Student: The target is an RsaL-like helix-turn-helix domain-containing protein from Betaproteobacteria.

Its sequence is: MTSNPMTAKPRKQPALRFKSGDDVSELRKKLGLNQTEFWNKLSVTQSGGSRYESGRSIPGPVRLLLHLTYGTEKQAGDLLDWLRQKE

The starting minibinder, 92 residues long, is: MNDEEVFETLAEEDQATLRKAIANAKAAGEEAKRSGTKAAYLAALRAGLIGAAQNADLTVKYEDLGKTEQAEFLKRQEQRFYEAIEEVLSSN

The two are predicted to dock like this:
Amino acid sequence: MTSNPMTAKPRKQPALRFKSGDDVSELRKKLGLNQTEFWNKLSVTQSGGSRYESGRSIPGPVRLLLHLTYGTEKQAGDLLDWLRQKE
Amino acid sequence: MNDEEVFETLAEEDQATLRKAIANAKAAGEEAKRSGTKAAYLAALRAGLIGAAQNADLTVKYEDLGKTEQAEFLKRQEQRFYEAIEEVLSSN
């Protein structure tokens, strides 16, 4: 069976590792990092990060950065592969 | 005002942040196109997303200050980061 274009490749984005500020705050505390240490890895200021953890909507690029930075190597690679599909 | 004029109305440090983010994303994208490696594409994706994220923080800052024209420019600039990312990721 060589391929079936209608069923061969679903176009669904891989689920992002983090959805909410609560998810992120929980991970940060589990890692033992303060807000400056955690958010500066994404080039987000401590004050910006504090707002996200307090319920400010997390912008799409920040959610992707969280996934790429704090997700597993496989999660990062799967997201990249999905983004590079030509479909 | 056009985008260049609006950009010049941003605080000097915010202008510097955007210039650096744009340059870094461009450099990483050019390296990914040159090398073609998965690691370089991940680095380019990260660099572009860092720029978009810094841009998004500035949008919130200027919205909170009531500077609507600047916030709207920043939303347009954020789209340019996404477009640049897509262009790089579609290469090779």
């Amino acid at each position: 069976m060589t391929s079936n274009p209608m069923t061969a490749k679903p176009r669904k984005q891989p689920a992002l590792r983090f959805k909410s500020g609560d998810d992120v705050s929980e991970l940060r505390k589990k890692l033992g990092l303060n807000q400056t240490e955690f958010w500066n890895k994404l080039s987000v200021t401590q004050s910006g990060g504090s707002r996200y953890e307090s319920g400010r909507s997390i912008p799409g690029p920040v959610r992707l950065l969280l996934h790429l930075t704090y997700g597993t190597e496989k999660q990062a690679g799967d997201l990249l592969d999905w983004l590079r599909q030509k479909e | 005002m056009n985008d260049e004029e609006v950009f010049e109305t941003l605080a000097e440090e915010d202008q510097a942040t955007l210039r650096k983010a744009i340059a870094n994303a461009k450099a990483a994208g050019e390296e990914a196109k040159r090398s073609g490696t998965k690691a370089a594409y991940l680095a380019a994706l990260r660099a572009g997303l860092i720029g978009a994220a810094q841009n998004a923080d500035l949008t919130v800052k200027y919205e909170d200050l009531g500077k609507t024209e600047q916030a709207e420019f920043l939303k347009r600039q954020e789209q340019r980061f996404y477009e640049a990312i897509e262009e790089v990721l579609s290469s090779n």

What site does it cover?

Tutor: A mostly helical surface, where target P61, L64, L65, L68, L80 and L83 form a nonpolar stretch bordered by polar S43, T69, D81 and R84. The binder meets it with helix 3, helix 4 and its tail. All structures and outcomes here are computed predictions, not measurements.

Student: Trial 1 is binder R46->Y. What does the arginine touch, and what follows?

Tutor: From helix 3, it lies against target L68 and hydrogen-bonds to T69. With tyrosine, predicted affinity is far lower than for the start, our running best. No reliable binding arrangement emerges. A rigid ring probably cannot reproduce the flexible polar reach of arginine.

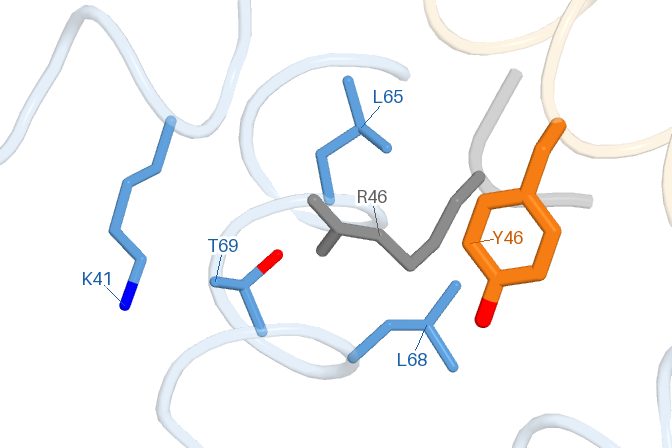
Binder R46->Y near target K41, L65, L68 and T69, with the old side chain gray, the new one orange and target residues blue. These views use one predicted model apiece and draw its polar contacts as dashes; only those that persist from model to model count as bonds in the text.

Student: What about binder K38->Y in trial 2?

Tutor: This helix 3 lysine touches target G77 and L80 and forms a salt bridge with D81. The edit is predicted to weaken binding greatly. Tyrosine keeps only L80, and elsewhere binder L42, R46 and S91 lose contacts with target A76, L68 and R84, respectively. Removing the charge pair may loosen this whole end.

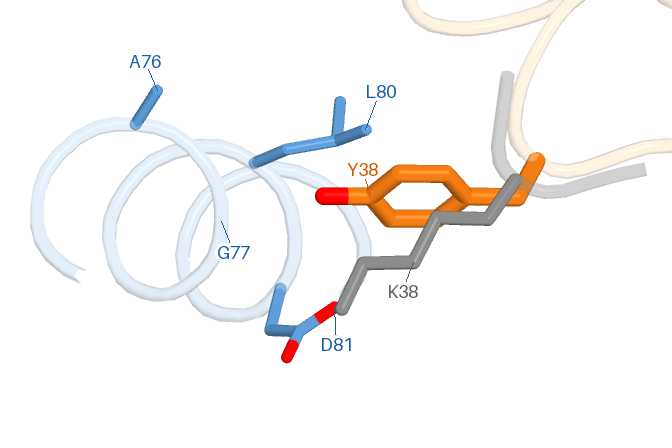
Binder K38->Y beside target A76, G77, L80 and D81.

Student: Trial 3 changes the binder's tail with N92->Y. Does that matter?

Tutor: The asparagine only grazes target R84. The modelled interaction gets much weaker, and the binder's placement becomes uncertain. So faint an original contact does not explain the result.

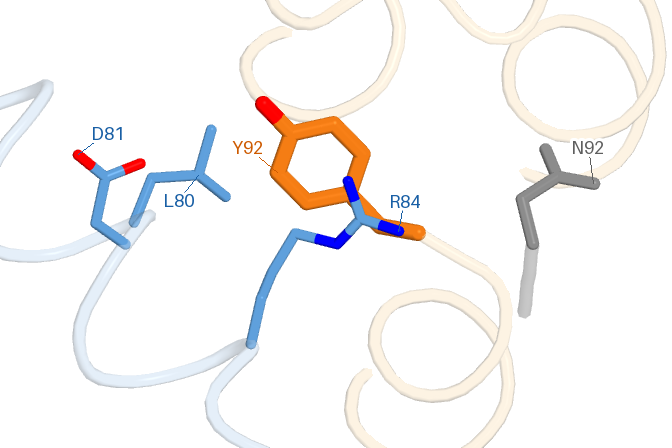
Binder N92->Y, overlaid on the earlier pose, near target L80, D81 and R84.

Student: And trial 4, binder L89->F?

Tutor: L89, in helix 4, rests against target L83 and R84, with a backbone hydrogen bond to R84. Phenylalanine is predicted to destabilize the complex severely, leaving no dependable pose. It is still nonpolar, so the likely problem is fitting a broad ring where leucine sits.

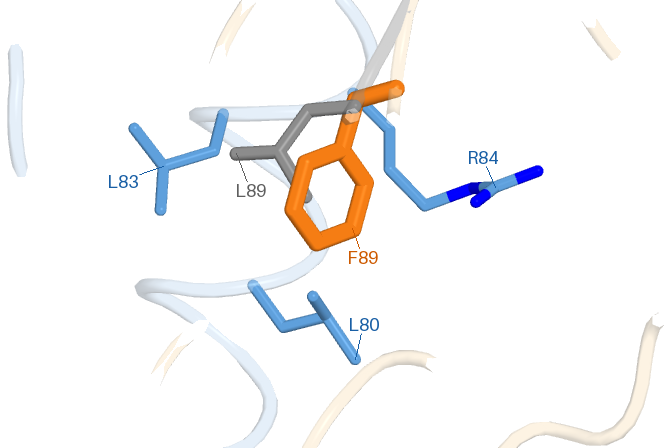
Binder L89->F with target L80, L83 and R84.

Student: Trial 5 pairs binder Y41->V with L49->I. How does that fare?

Tutor: Both are in helix 3, where Y41 meets target L80 and R84, and L49 nestles among target P61, L64 and L65. The predicted effect is strongly negative, with no trustworthy arrangement to inspect. Valine's shorter reach or isoleucine's branching near the backbone could be responsible, but this trial cannot separate them.

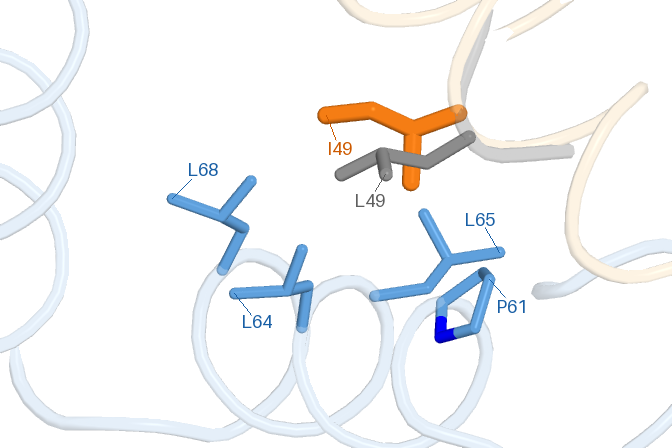
Binder L49->I among target P61, L64, L65 and L68.

Student: What happens with binder D64->W in trial 6?

Tutor: This helix 3 aspartate has no consistent target partner. Predicted affinity is far lower, and the complex is poorly defined. The contacts offer no explanation.

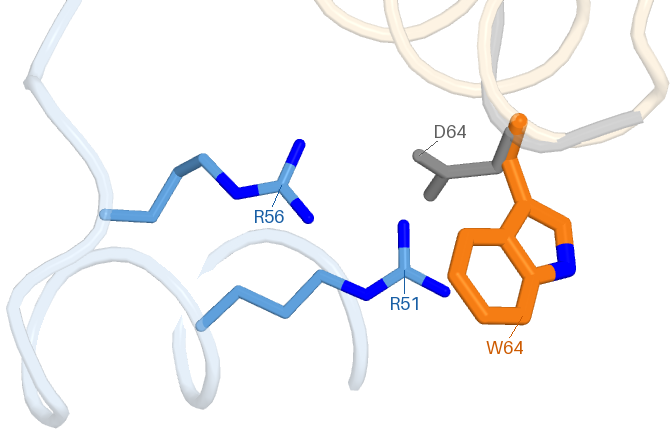
Binder D64->W, overlaid on the earlier pose, with target R51 and R56.

Student: Trial 7 is binder Y41->T alone. What does it show?

Tutor: The tyrosine spans target L80 and R84. Replacing it is predicted to weaken binding sharply, and the binder has no clear placement. Threonine, like valine, is probably too short to cover the leucine and the arginine's long side chain as a ring can.

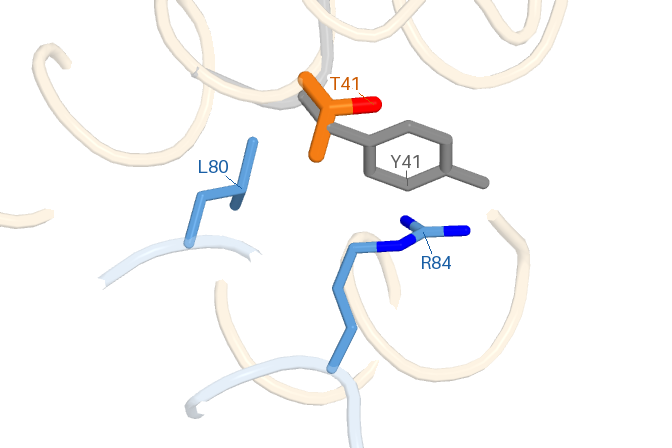
Binder Y41->T beside target L80 and R84.

Student: How about binder A52->I in trial 8?

Tutor: The alanine, in helix 3, touches target P61. Predicted affinity is much higher, making this the running best. Isoleucine has the same partner, while binder R46 loses its contact with target L68. The larger nonpolar side chain plausibly covers the proline ring more fully.

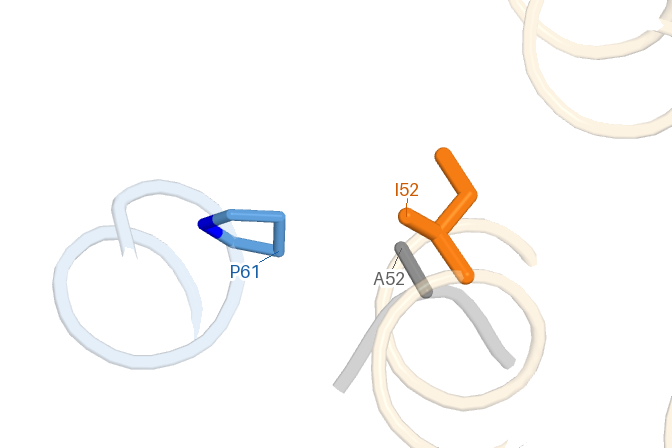
Binder A52->I next to target P61.

Student: With I52 carried forward, what do binder K38->R and L45->V do in trial 9?

Tutor: K38 touches target G77 and L80 and pairs with D81, while binder L45, also in helix 3, contacts target L68 and L83. The modelled interaction gets far weaker, without a credible pose. Arginine preserves the charge, so I suspect the shorter valine leaves a gap, though the edits are not separated here.

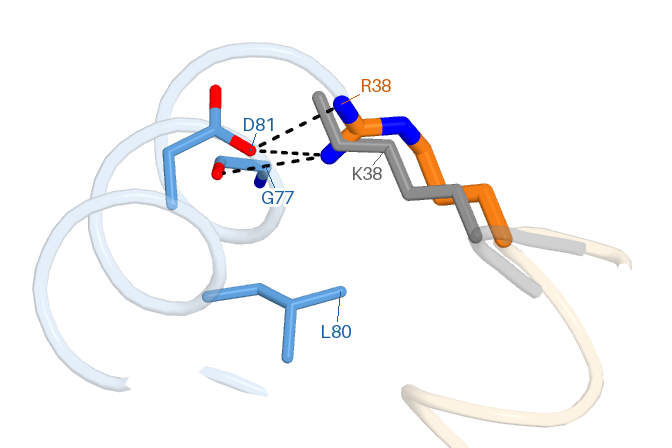
Binder K38->R near target G77, L80 and D81.

Student: Trial 10 combines binder L49->I and V88->L. What is the result?

Tutor: L49 sits against target P61, L64 and L65, whereas binder V88, in helix 4, has no lasting target contact. The pair is predicted to destabilize the complex greatly. Yet I49 keeps the same partners and L88 gains none, so the contacts do not account for it. A subtler shape mismatch at either position is possible.

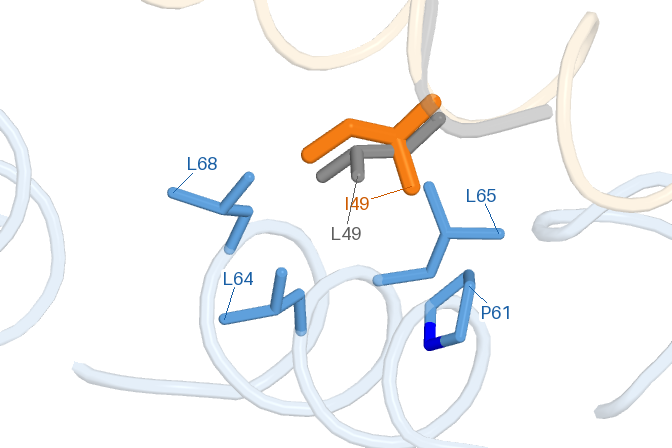
Binder L49->I facing target P61, L64, L65 and L68.

Student: What of binder Y41->Q with L89->W, trial 11?

Tutor: In the running best, Y41 contacts target L80 and R84, and L89 leans on that same arginine and makes a backbone hydrogen bond to it. The predicted effect is heavily negative, and no convincing complex forms. Losing the ring at 41 and adding bulk at 89 both echo earlier trials, so either could contribute.

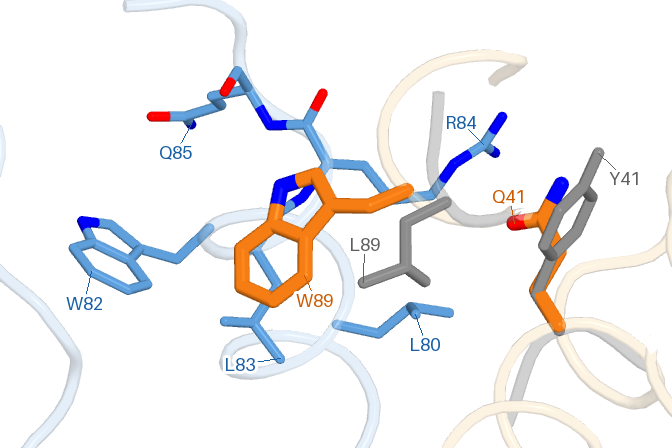
Binder Y41->Q and L89->W, overlaid on the earlier pose, near target L80, L83 and R84.

Student: Trial 12 is binder I50->V. How does it compare?

Tutor: I50, in helix 3, touches target L42, S43 and L65. Predicted affinity is about unchanged, so the running best keeps isoleucine. Valine retains target S43 and L65, suggesting that the reach to target L42 adds little.

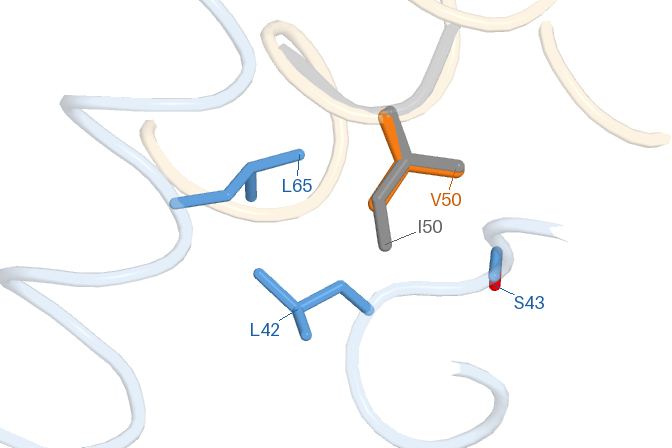
Binder I50->V with target L42, S43 and L65.

Student: And binder A56->I with D57->E in trial 13?

Tutor: Neither original residue, both in helix 3, steadily contacts the target. Together the edits are predicted to strengthen binding, and both join the running best. I56 now lies against target P59, while E57 touches target T45 and hydrogen-bonds to its side chain and backbone. Longer side chains seem to extend the interface onto the target's loops, although this trial credits neither alone.

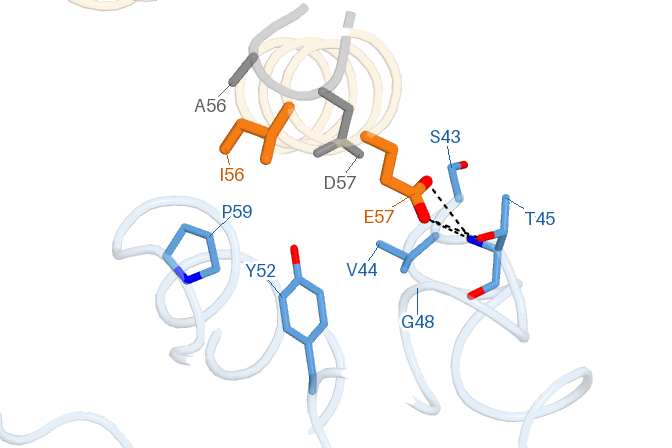
Binder A56->I and D57->E near target V44, T45, Y52 and P59.

Student: From there, trial 14 makes binder I56->N and L89->Y. What happens?

Tutor: I56 covers target P59, and L89 meets target L83 and R84, with its backbone hydrogen bond to R84. The modelled interaction gets much weaker, and the docking is unresolved. Polar asparagine may suit the proline poorly, and tyrosine may crowd position 89, as suspected for the other aromatics. Their shares are unknown.

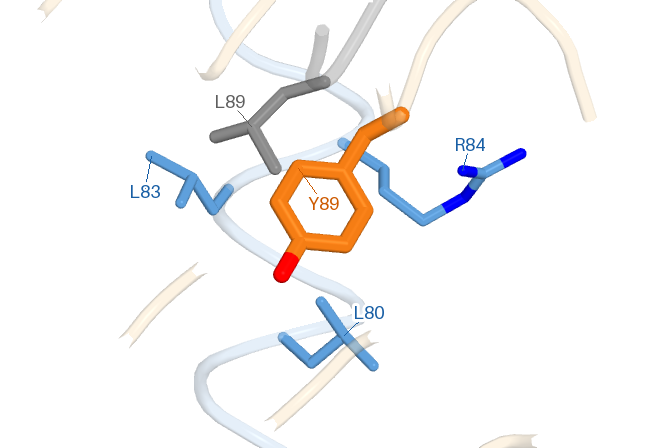
Binder L89->Y beside target L80, L83 and R84.

Student: How do binder K38->R and E57->Q fare in trial 15?

Tutor: K38 contacts target G77, L80 and D81, and E57 hydrogen-bonds to target T45. The predicted effect is roughly neutral, so neither edit is kept. R38 loses target L80 but retains G77 and the D81 salt bridge, adding a hydrogen bond to the G77 backbone. Q57 preserves the bonds to target T45 and touches V44. Both appear to be workable substitutes, which points further toward L45->V as the trouble in trial 9.

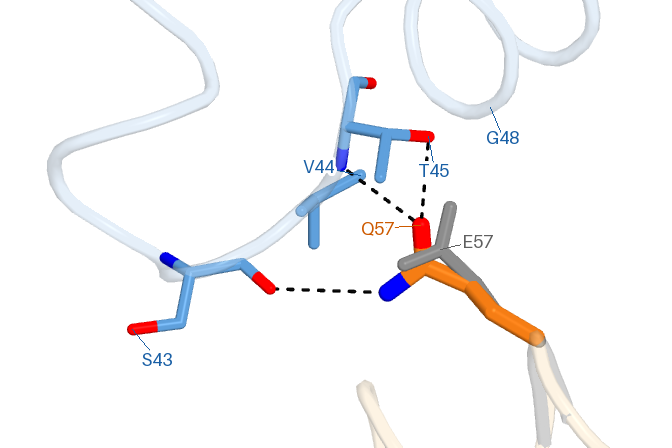
Binder E57->Q with target S43, V44, T45 and G48.

Student: What does binder E57->P do in trial 16?

Tutor: It replaces the glutamate that touches and hydrogen-bonds to target T45. Predicted affinity stays about level, and the running best stands. Proline finds no regular partner, but binder Q54 gains a hydrogen bond to the backbone of target S43. Either that compensates or the T45 bonds contribute little, which hints that I56 matters more in trial 13.

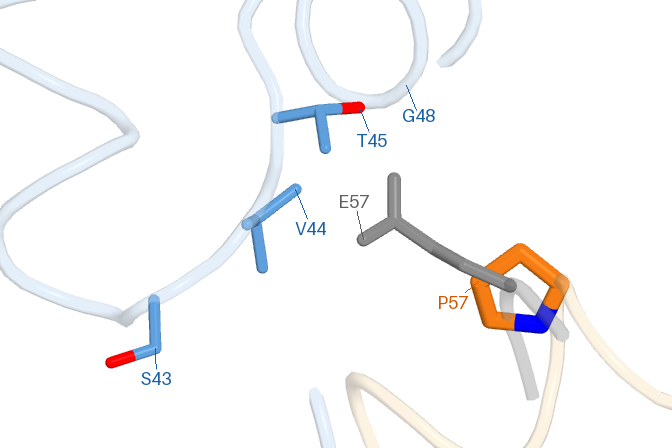
Binder E57->P near target S43, V44, T45 and G48.

Student: Trial 17 brings binder L49->R and V60->D. What is the outcome?

Tutor: L49 sits among target P61, L64 and L65, while binder V60, further along helix 3, just brushes target R56. The edits are predicted to destabilize the complex severely, with no settled arrangement. Burying a charge in that nonpolar patch is a likely cause, but the aspartate may contribute too.

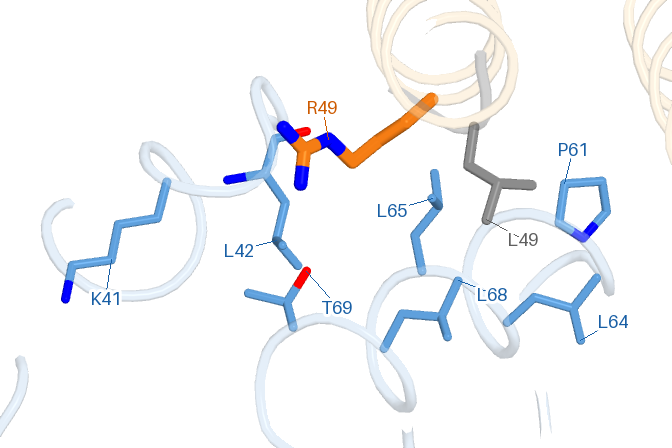
Binder L49->R amid target P61, L64, L65 and L68.

Student: Which design is best overall?

Tutor: The one from trial 13, carrying A52->I, A56->I and D57->E. Its predicted affinity is far higher than the start's, and its interface is modelled with confidence.

Its sequence is: MNDEEVFETLAEEDQATLRKAIANAKAAGEEAKRSGTKAAYLAALRAGLIGIAQNIELTVKYEDLGKTEQAEFLKRQEQRFYEAIEEVLSSN

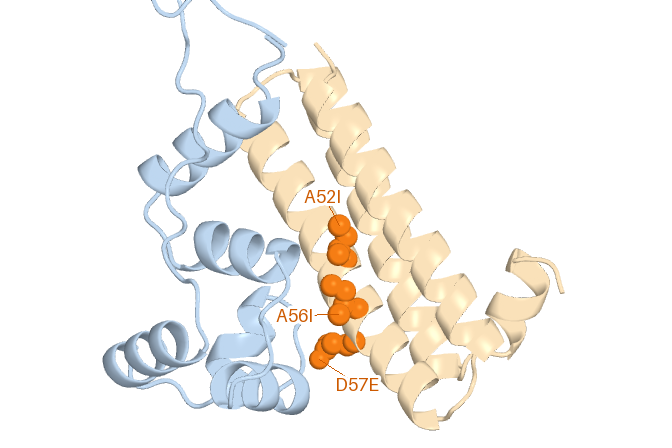
The whole final complex, with the target pale blue, the binder pale orange and side chains that differ from the start as orange spheres.

Student: So what does this target want from a binder?

Tutor: The predictions favor a closely fitted nonpolar face on helix 3. Binder L45 meets target L68 and L83, and binder L49 meets target P61, L64 and L65. Leucine looks safest at both, though they change only in paired edits. Isoleucine at binder 52, against target P61, gives the clearest predicted gain, and isoleucine at 56 probably helps against target P59.

Around target L80, D81 and R84, they favor a binder with tyrosine at 41, leucine at 89 and a positive charge at 38, either lysine or arginine. There is more freedom at binder 50, which accepts valine, and at 57, which accepts glutamine or proline.

They argue against aromatics at binder 38, 46 and 89, smaller side chains at 41 and probably 45, and probably a charge at 49. They also disfavor tryptophan at 64 and tyrosine at 92, so a position with little target contact is not automatically free to change.